A nanobody against the molybdopterin synthase sulfur carrier subunit

Our target was the molybdopterin synthase sulfur carrier subunit from Actinomycetota, a protein that supplies sulfur for molybdenum cofactor synthesis. The site combined loops rich in aspartate and glutamate with strands bearing aromatic, aliphatic and charged side chains.

The target sequence: MRVAAAALWVDMAVDGIGLLTGRPAGFDREVSPYTGPMAVLRLFASVRVAAGTGKLNIPGNTVGDVLTAASHKFGDEYAGVAANCRVWLNGESADPADAVTDDDEVALLPPVSGG

The starting nanobody: QVQLQESGGGLVQAGGSLRLSCAASGRTFSTLSLGWYRQAPGKEREFVATIRRHGTTEYADSVKGRFTISRDNAKNTVYLQMNSLKPEDTAVYYCAAYRFVWSDDGGGAIPKHDYWGQGTQVTVSS

The two are predicted to dock like this:
């Protein structure tokens, strides 16, 4: 089956991360679940090293929410590396205000490609 | 999850126009890329047009200048305006929504097609 595929390479800097108070996910059988979206955060190269993982689920309503939640989770060393990363939402450049919903992928790729 | 429902197909004479609509349900529409694909009898499904979440469009060569894709995020709907229709445009037209994901090595983003509509028939008579 043939489906459309678009190769996409777009550079973008992340700016303006908002404050996020991500709600606990209500995964318990008796507790009302977290009703907002859960994105997949993908971390590569130096930002993966700084976080100690390359992939995790993170709650958030916007790209900025996800980035803020990750910085709170991983701490200042991670946050310093992440601030220099290009940020992608579903393989396309992203702004902090961009909405995020379930199964969306927010990816951080450090700028170093030395050529 | 996202459910897609096409409408607007039908029978039209060559040279005529139709506008297809694809209504999406669910909260994920604004973060998706959407597209139209078609399948004629005995042929493989082929790409027609796509529109990304930020509005960038791409068209198959066979429809450029005749078809226009657009999206209305407030209505969770993507449209395909088809002008100057030809008998070879006869097909079942499918709406699809997809995301790109990064390869595990970070080398590039690849499409992941998550959702398809059930299709709407377009028949262009000579």
């Amino acid at each position: 089956m043939r489906v459309a595929a678009a190769a996409l390479w777009v550079d973008m800097a992340v700016d303006g991360i908002g404050l996020l108070t991500g709600r606990p996910a209500g995964f318990d059988r008796e507790v009302s679940p977290y009703t907002g979206p859960m994105a997949v955060l993908r971390l590569f190269a130096s930002v993966r090293v700084a976080a100690g993982t390359g992939k995790l689920n993170i709650p958030g309503n916007t790209v900025g929410d996800v980035l803020t939640a990750a910085s709170h989770k991983f701490g200042d060393e991670y946050a310093g590396v992440a601030a220099n990363c290009r940020v992608w939402l579903n393989g396309e450049s992203a702004d902090p205000a961009d909405a995020v919903t379930d199964d969306d992928e927010v990816a951080l790729l450090p700028p170093v490609s030395g050529g | 999850q996202v459910q897609l429902q096409e409408s607007g197909g039908g029978l039209v004479q060559a040279g005529g126009s139709l506008r297809l609509s694809c209504a999406a349900s669910g909260r994920t529409f604004s973060t998706l890329s959407l597209g139209w694909y078609r399948q004629a009898p005995g042929k493989e499904r082929e790409f027609v047009a796509t529109i990304r979440r930020h509005g960038t469009t791409e068209y198959a060569d066979s429809v450029k200048g005749r078809f226009t894709i657009s999206r209305d995020n407030a209505k969770n709907t993507v449209y395909l305006q088809m002008n100057s229709l030809k008998p070879e445009d006869t097909a079942v037209y499918y709406c699809a929504a997809y995301r790109f994901v990064w390869s595990d090595d970070g080398g590039g983003a690849i499409p992941k097609h998550d959702y398809w509509g059930q299709g709407t028939q377009v028949t262009v008579s000579s």

All structures and binding outcomes came from a predictive model, and none was measured. Residues were numbered sequentially along each chain, with no antibody numbering scheme. Every change was made in the binder, and each mutant was built on the running best and compared with it.

1. With Thr31→Met introduced, the binder's predicted affinity for the target fell. In CDR1, Thr31 had hydrogen-bonded to target Asp104 and, through its backbone, to target Asn90. The mutant could not be placed reliably, but methionine is longer and lacks a hydroxyl, so it probably suited this polar spot poorly.

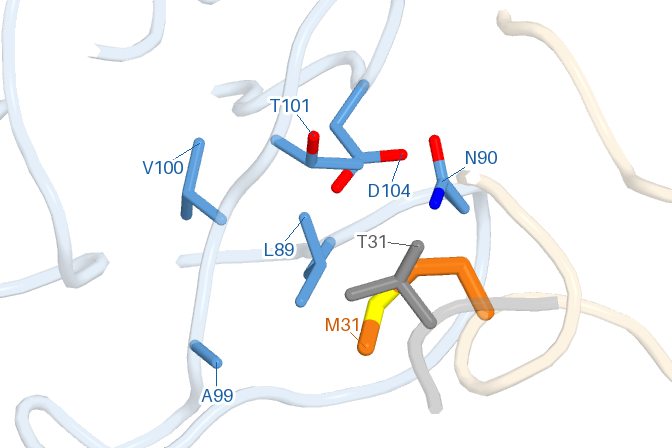
Thr31→Met near target Asn90, Thr101 and Asp104, with the old side chain gray, the new one orange and target residues blue. Here and below, any dashes link polar atoms that lie close in one sampled model; only those that persist from model to model count as bonds in the text.

2. In our computational screen, Asp114→Ala was predicted to strengthen binding, and it was carried forward. Neither residue at this CDR3 position made a lasting target contact, so the effect was presumably indirect. Binder Arg53 gained hydrogen bonding to target Glu92, and binder Phe100 to target Gly91, although binder Arg99 lost its hold on target Asp102 and Asp103.

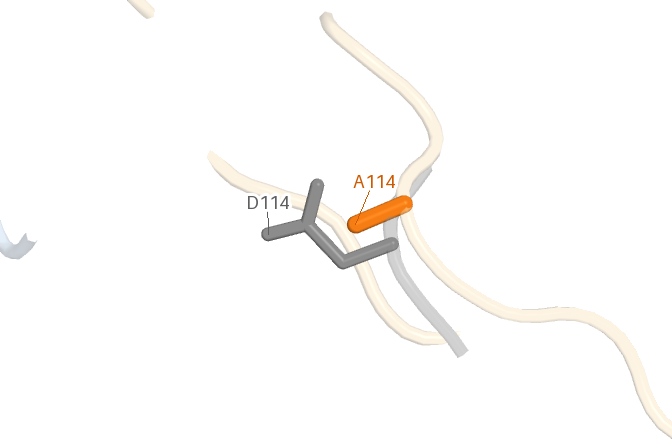
Asp114→Ala, with no target residue close enough to draw.

3. Arg52→Asn made modelled binding weaker. In CDR2, Arg52 had rested against target Glu92 and formed a salt bridge with it. Asparagine kept the packing without the charge, the binder shifted, and its Arg53 lost a backbone hydrogen bond to that glutamate. At this stage, the charge pairing seemed to help.

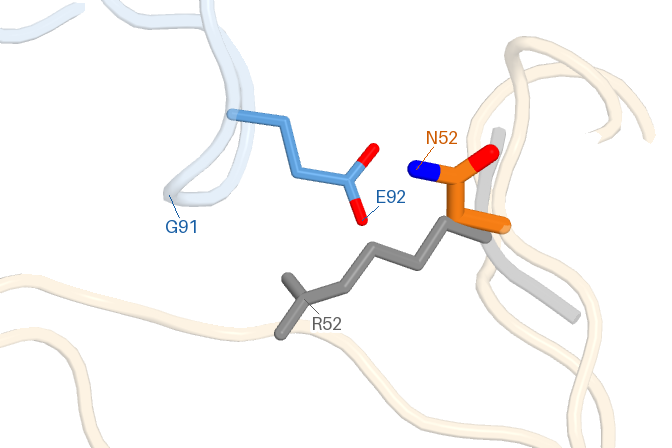
Arg52→Asn beside target Gly91 and Glu92.

4. The mutant combining Arg27→Asp and Arg53→His was predicted to bind far less strongly than the running best, and it found no dependable pose. Binder Arg27 had paired with target Asp104, and binder Arg53 with target Glu92 and Asp98. Stripping positive charge from beside these acidic loops was the likely problem, though neither change was tested alone.

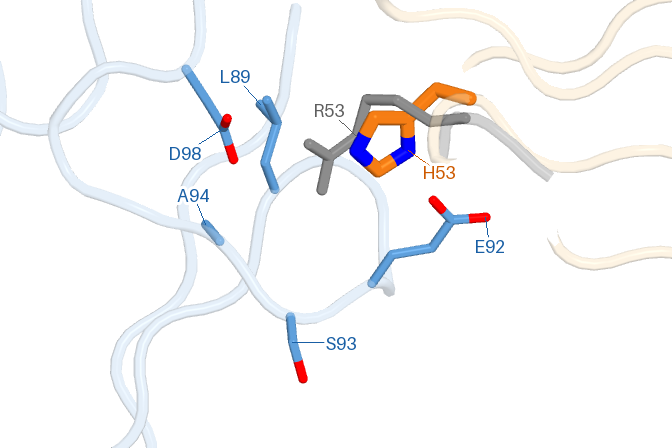
Arg53→His laid onto the earlier pose, near target Leu89, Glu92 and Asp98.

5. With Thr56→Asp and His113→Gly introduced, computed affinity rose, and both were kept. Neither old residue had touched the target consistently. In the shifted pose, Gly113 grazed target Gly16 and Leu19, while binder Arg27 and Arg99 gained hydrogen bonds to the backbone of target Asp102. Asp56 sat near the like-charged target Glu92, which hardly explained a gain. The repositioning may have helped, but the credit could not be divided.

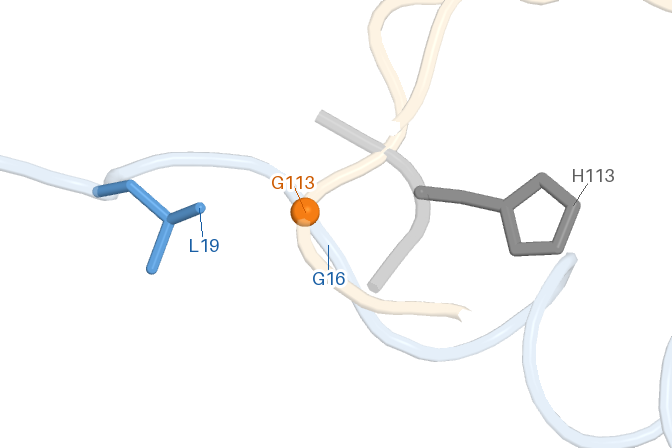
His113→Gly near target Gly16 and Leu19, with the old binder laid onto the new pose.

6. Together, Arg27→Tyr, Asp104→Thr and Pro111→Met were predicted to weaken binding greatly. Binder Arg27 had hydrogen-bonded to target Thr101 and Asp102, binder Asp104 had formed a salt bridge with target Arg42, and binder Pro111 had leaned on target Leu8. No trustworthy complex emerged, and disturbing any of these contacts could have contributed.

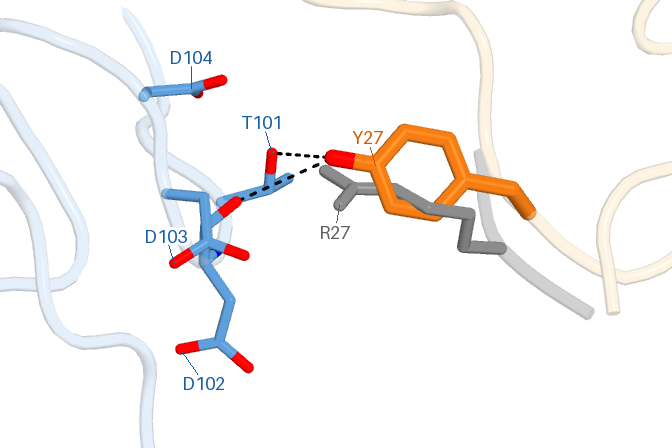
Arg27→Tyr near target Thr101, Asp102, Asp103 and Asp104.

7. Ala114→Met made predicted binding weaker. Alanine had brushed target Gly16 and Ile17, whereas methionine found no consistent partner. As the binder moved, its Ser33 gained a hydrogen bond to target Glu92, but its Arg27 and Arg99 let go of the backbone of target Asp102. The extra bulk may have altered how CDR3 sat.

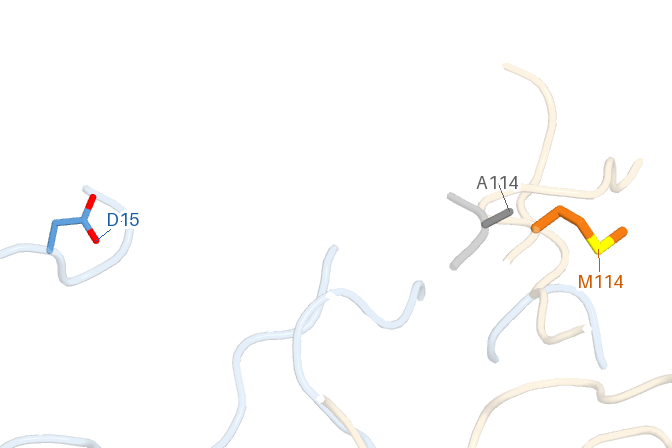
Ala114→Met near target Asp15.

8. When Arg52→His accompanied Ala114→Met, the mutant was predicted to bind about as strongly as the running best, and it was not adopted. Arg52, by now without its salt bridge, had simply packed against target Glu92, and histidine did likewise. In a shifted pose, Met114 lightly touched target Leu19 and Leu20, and binder His54 met target Ser93. Since Met114 alone had fared worse, His52 apparently offset its cost.

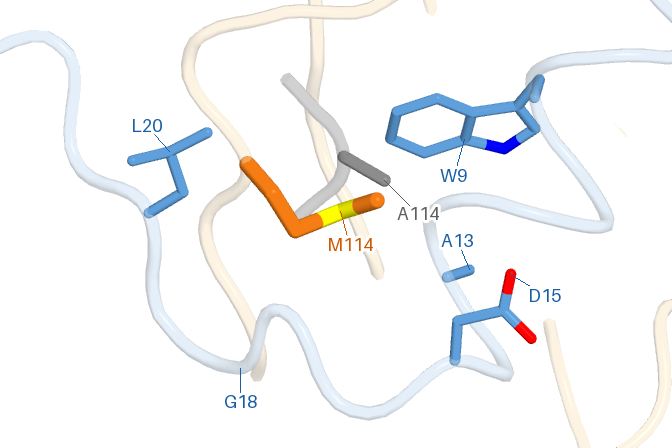
Ala114→Met near target Trp9, Asp15 and Leu20.

9. With Ala114→Arg introduced, predicted affinity fell. Arginine found no stable partner, the pose moved, and binder Arg53 lost its salt bridge to target Glu92. Alanine had now outranked aspartate, methionine and arginine in single changes, suggesting that small size mattered more here than charge.

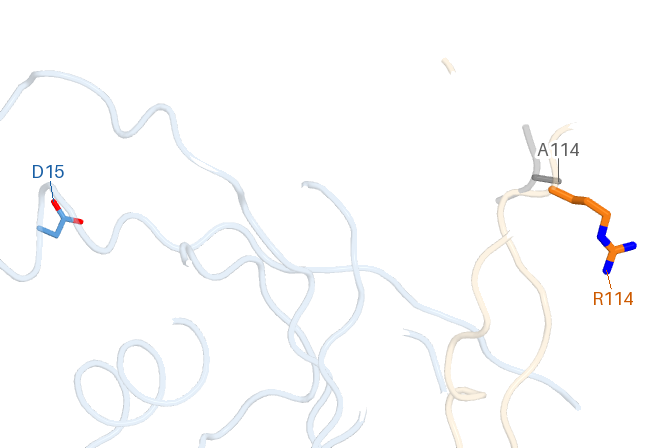
Ala114→Arg near target Asp15.

10. In our screen, Phe100→Val was predicted to leave binding essentially unchanged, so Phe100 stayed. Despite a shift in pose, valine preserved the backbone-to-backbone hydrogen bond with target Gly91 and also packed against it. A main-chain bond needs no aromatic ring, which may explain the tolerance.

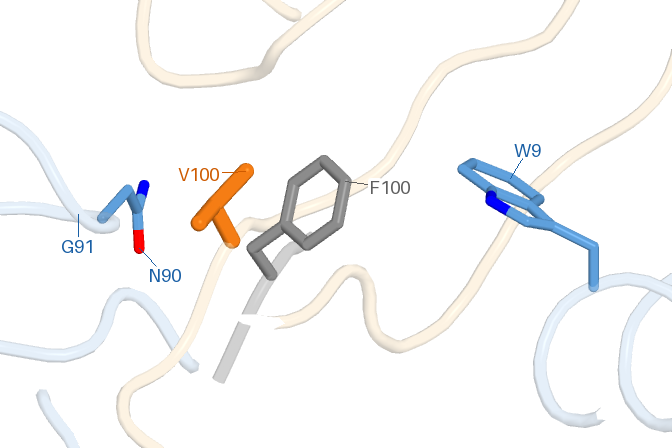
Phe100→Val near target Trp9, Asn90 and Gly91.

11. Arg53→Thr made modelled binding far weaker and left the binder's placement uncertain. Arg53 had formed salt bridges with target Glu92 and Asp98 while hydrogen-bonding to the backbone of target Leu89, Glu92 and Ser93. Short, neutral threonine presumably had neither the reach nor the charge to hold that network together.

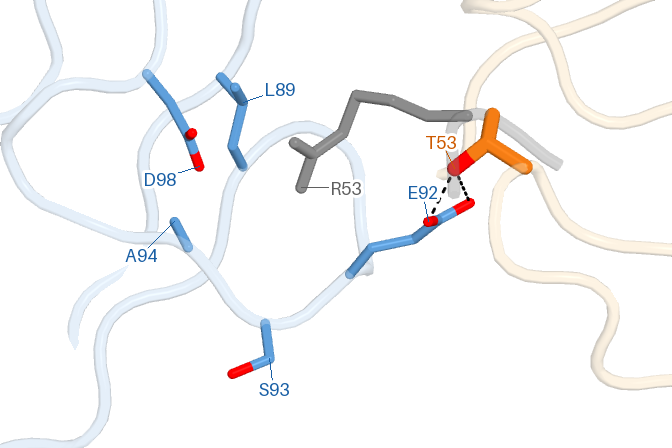
Arg53→Thr near target Leu89, Glu92, Ser93 and Asp98.

12. The mutant carrying Tyr98→Arg, Arg99→Ala and Gly113→Phe was predicted to bind far less strongly than the running best, with no reliable pose. Tyr98 had made no lasting contact, and Gly113 only glancing ones. Arg99, however, had paired with target Asp104 and bonded to the backbone of target Asp102 and Asp103. Its loss was the natural suspect, though this mutant could not isolate it.

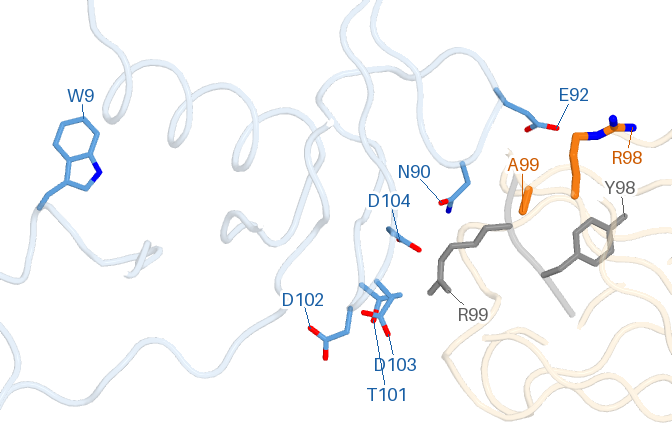
Arg99→Ala and Tyr98→Arg near target Asn90, Glu92, Asp102 and Asp104.

13. With Arg99→Asp and Trp102→His introduced, computed affinity fell sharply, and no convincing complex formed. Aspartate put a negative charge where Arg99 had faced the target's aspartates, probably causing repulsion. Trp102 had covered target Phe44, Trp88, Ala107 and Leu109, but the effect of a more polar histidine there could not be separated out.

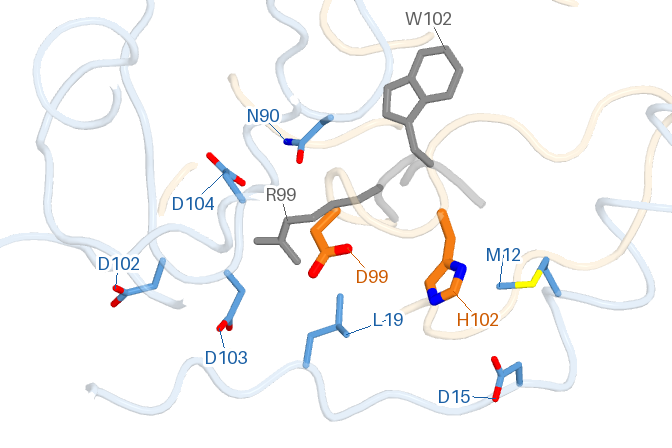
Trp102→His and Arg99→Asp laid onto the earlier pose, with target residues including Met12, Leu19, Asn90 and Asp104.

14. His54→Leu was predicted to strengthen binding, and it joined the running best. Like histidine, leucine lay against target Glu92 and hydrogen-bonded to it through the backbone. Nearby, binder Arg52 gained a hydrogen bond to the backbone of target Gly91. Leucine may have helped CDR2 settle, since its own contacts did not explain the gain.

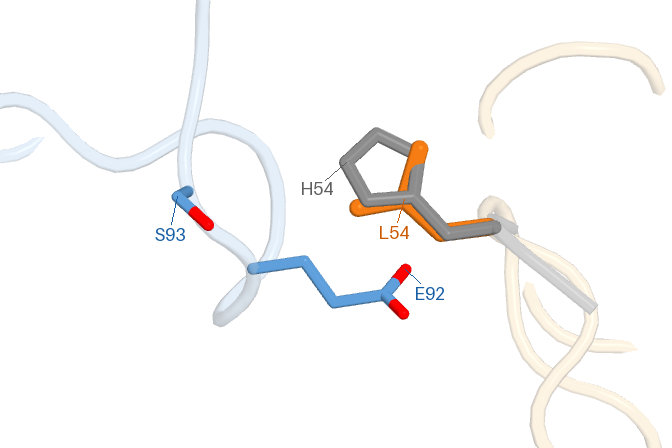
His54→Leu beside target Glu92 and Ser93.

15. Arg99→Leu made predicted binding far weaker, and the mutant could not be positioned with confidence. Leucine could in principle pack against target Asn90 and Asp103, as arginine had. It could not replace the salt bridge to target Asp104 or offer side-chain hydrogen bonds, so arginine's charged tip appeared to be what counted.

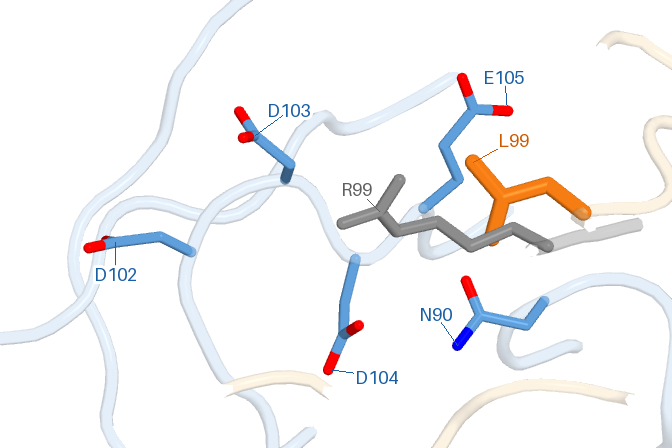
Arg99→Leu near target Asn90, Asp102, Asp103 and Asp104.

16. The mutant with Leu32→Tyr, Trp102→Val and Ala109→Gln was predicted to bind more strongly than the running best, and all three were kept. In a shifted pose, Val102 retained the backbone hydrogen bonds to target Arg42 and Glu105 and the contact with target Phe44, while giving up tryptophan's wider packing. Gln109 packed against target Gly91, which alanine had only skimmed, and hydrogen-bonded to its backbone. Tyr32, like leucine, had no steady partner. The new bond may have helped, but no change could be credited alone.

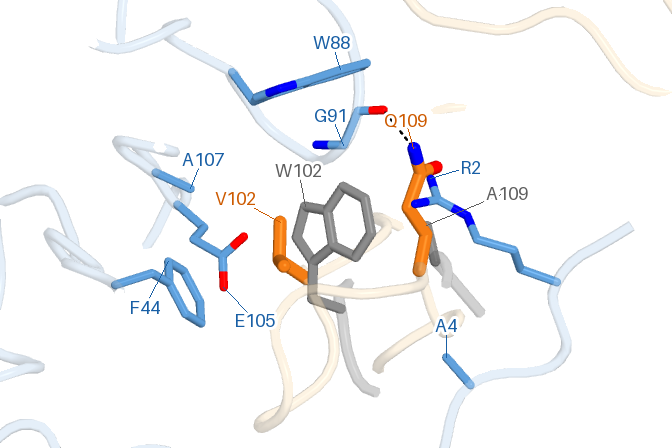
Trp102→Val and Ala109→Gln near target Phe44, Trp88, Gly91 and Glu105, with the old binder laid onto the new pose.

17. With Val101→Asp and Asp104→Val introduced, predicted affinity fell steeply, leaving no credible pose. Binder Val101 had rested on target Glu105, and binder Asp104 had paired with target Arg42. The first change probably set acid against acid, while the second removed a salt-bridge partner. Either or both could have been responsible.

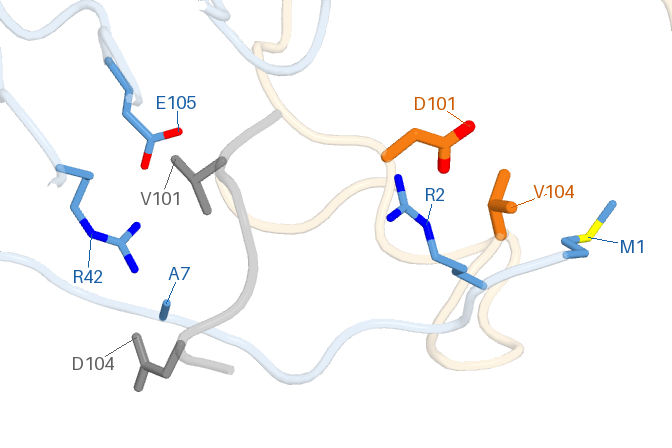
Asp104→Val and Val101→Asp laid onto the earlier pose, near target Arg2, Arg42 and Glu105.

The best design overall was mutant 16, which carried Leu32→Tyr, His54→Leu, Thr56→Asp, Trp102→Val, Ala109→Gln, His113→Gly and Asp114→Ala. It was predicted to bind far better than the start, with a confidently modelled interface.

Its sequence: QVQLQESGGGLVQAGGSLRLSCAASGRTFSTYSLGWYRQAPGKEREFVATIRRLGDTEYADSVKGRFTISRDNAKNTVYLQMNSLKPEDTAVYYCAAYRFVVSDDGGGQIPKGAYWGQGTQVTVSS

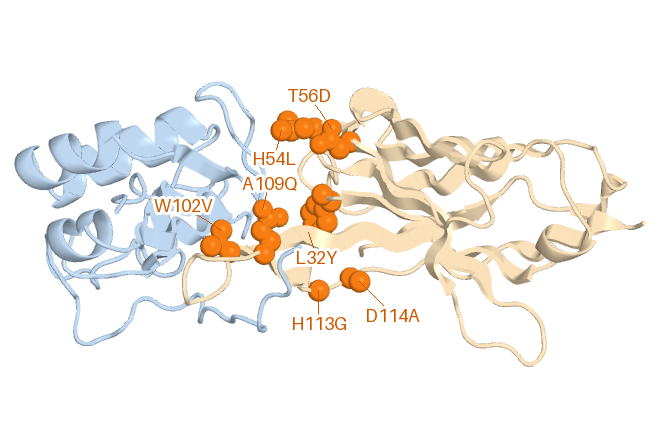
The whole final complex, with the target pale blue, the binder pale orange and side chains that differ from the start as orange spheres.

So what did this target want from a binder? Above all, the predictions favored arginines at binder positions 53 and 99, the first reaching target Glu92 and Asp98, the second the loop from target Asp102 to Asp104. They preferred threonine to methionine at binder position 31, leucine to histidine at 54, and a small alanine at 114. Position 52 did better with arginine than asparagine, and accepted histidine in one pairing.

On evidence from combined changes only, they also favored keeping binder Arg27 by the acidic loop, an uncharged Val101 against target Glu105, binder Asp104 opposite target Arg42, and Gln109 beside target Gly91. Binder positions 100 and 102 bonded through their backbones, and both accommodated valine. The things to avoid were shortening or neutralizing Arg53 and Arg99, adding bulk at 114 on its own and, more tentatively, placing acids at binder positions 27, 99 or 101, where they would face the target's own negative charges.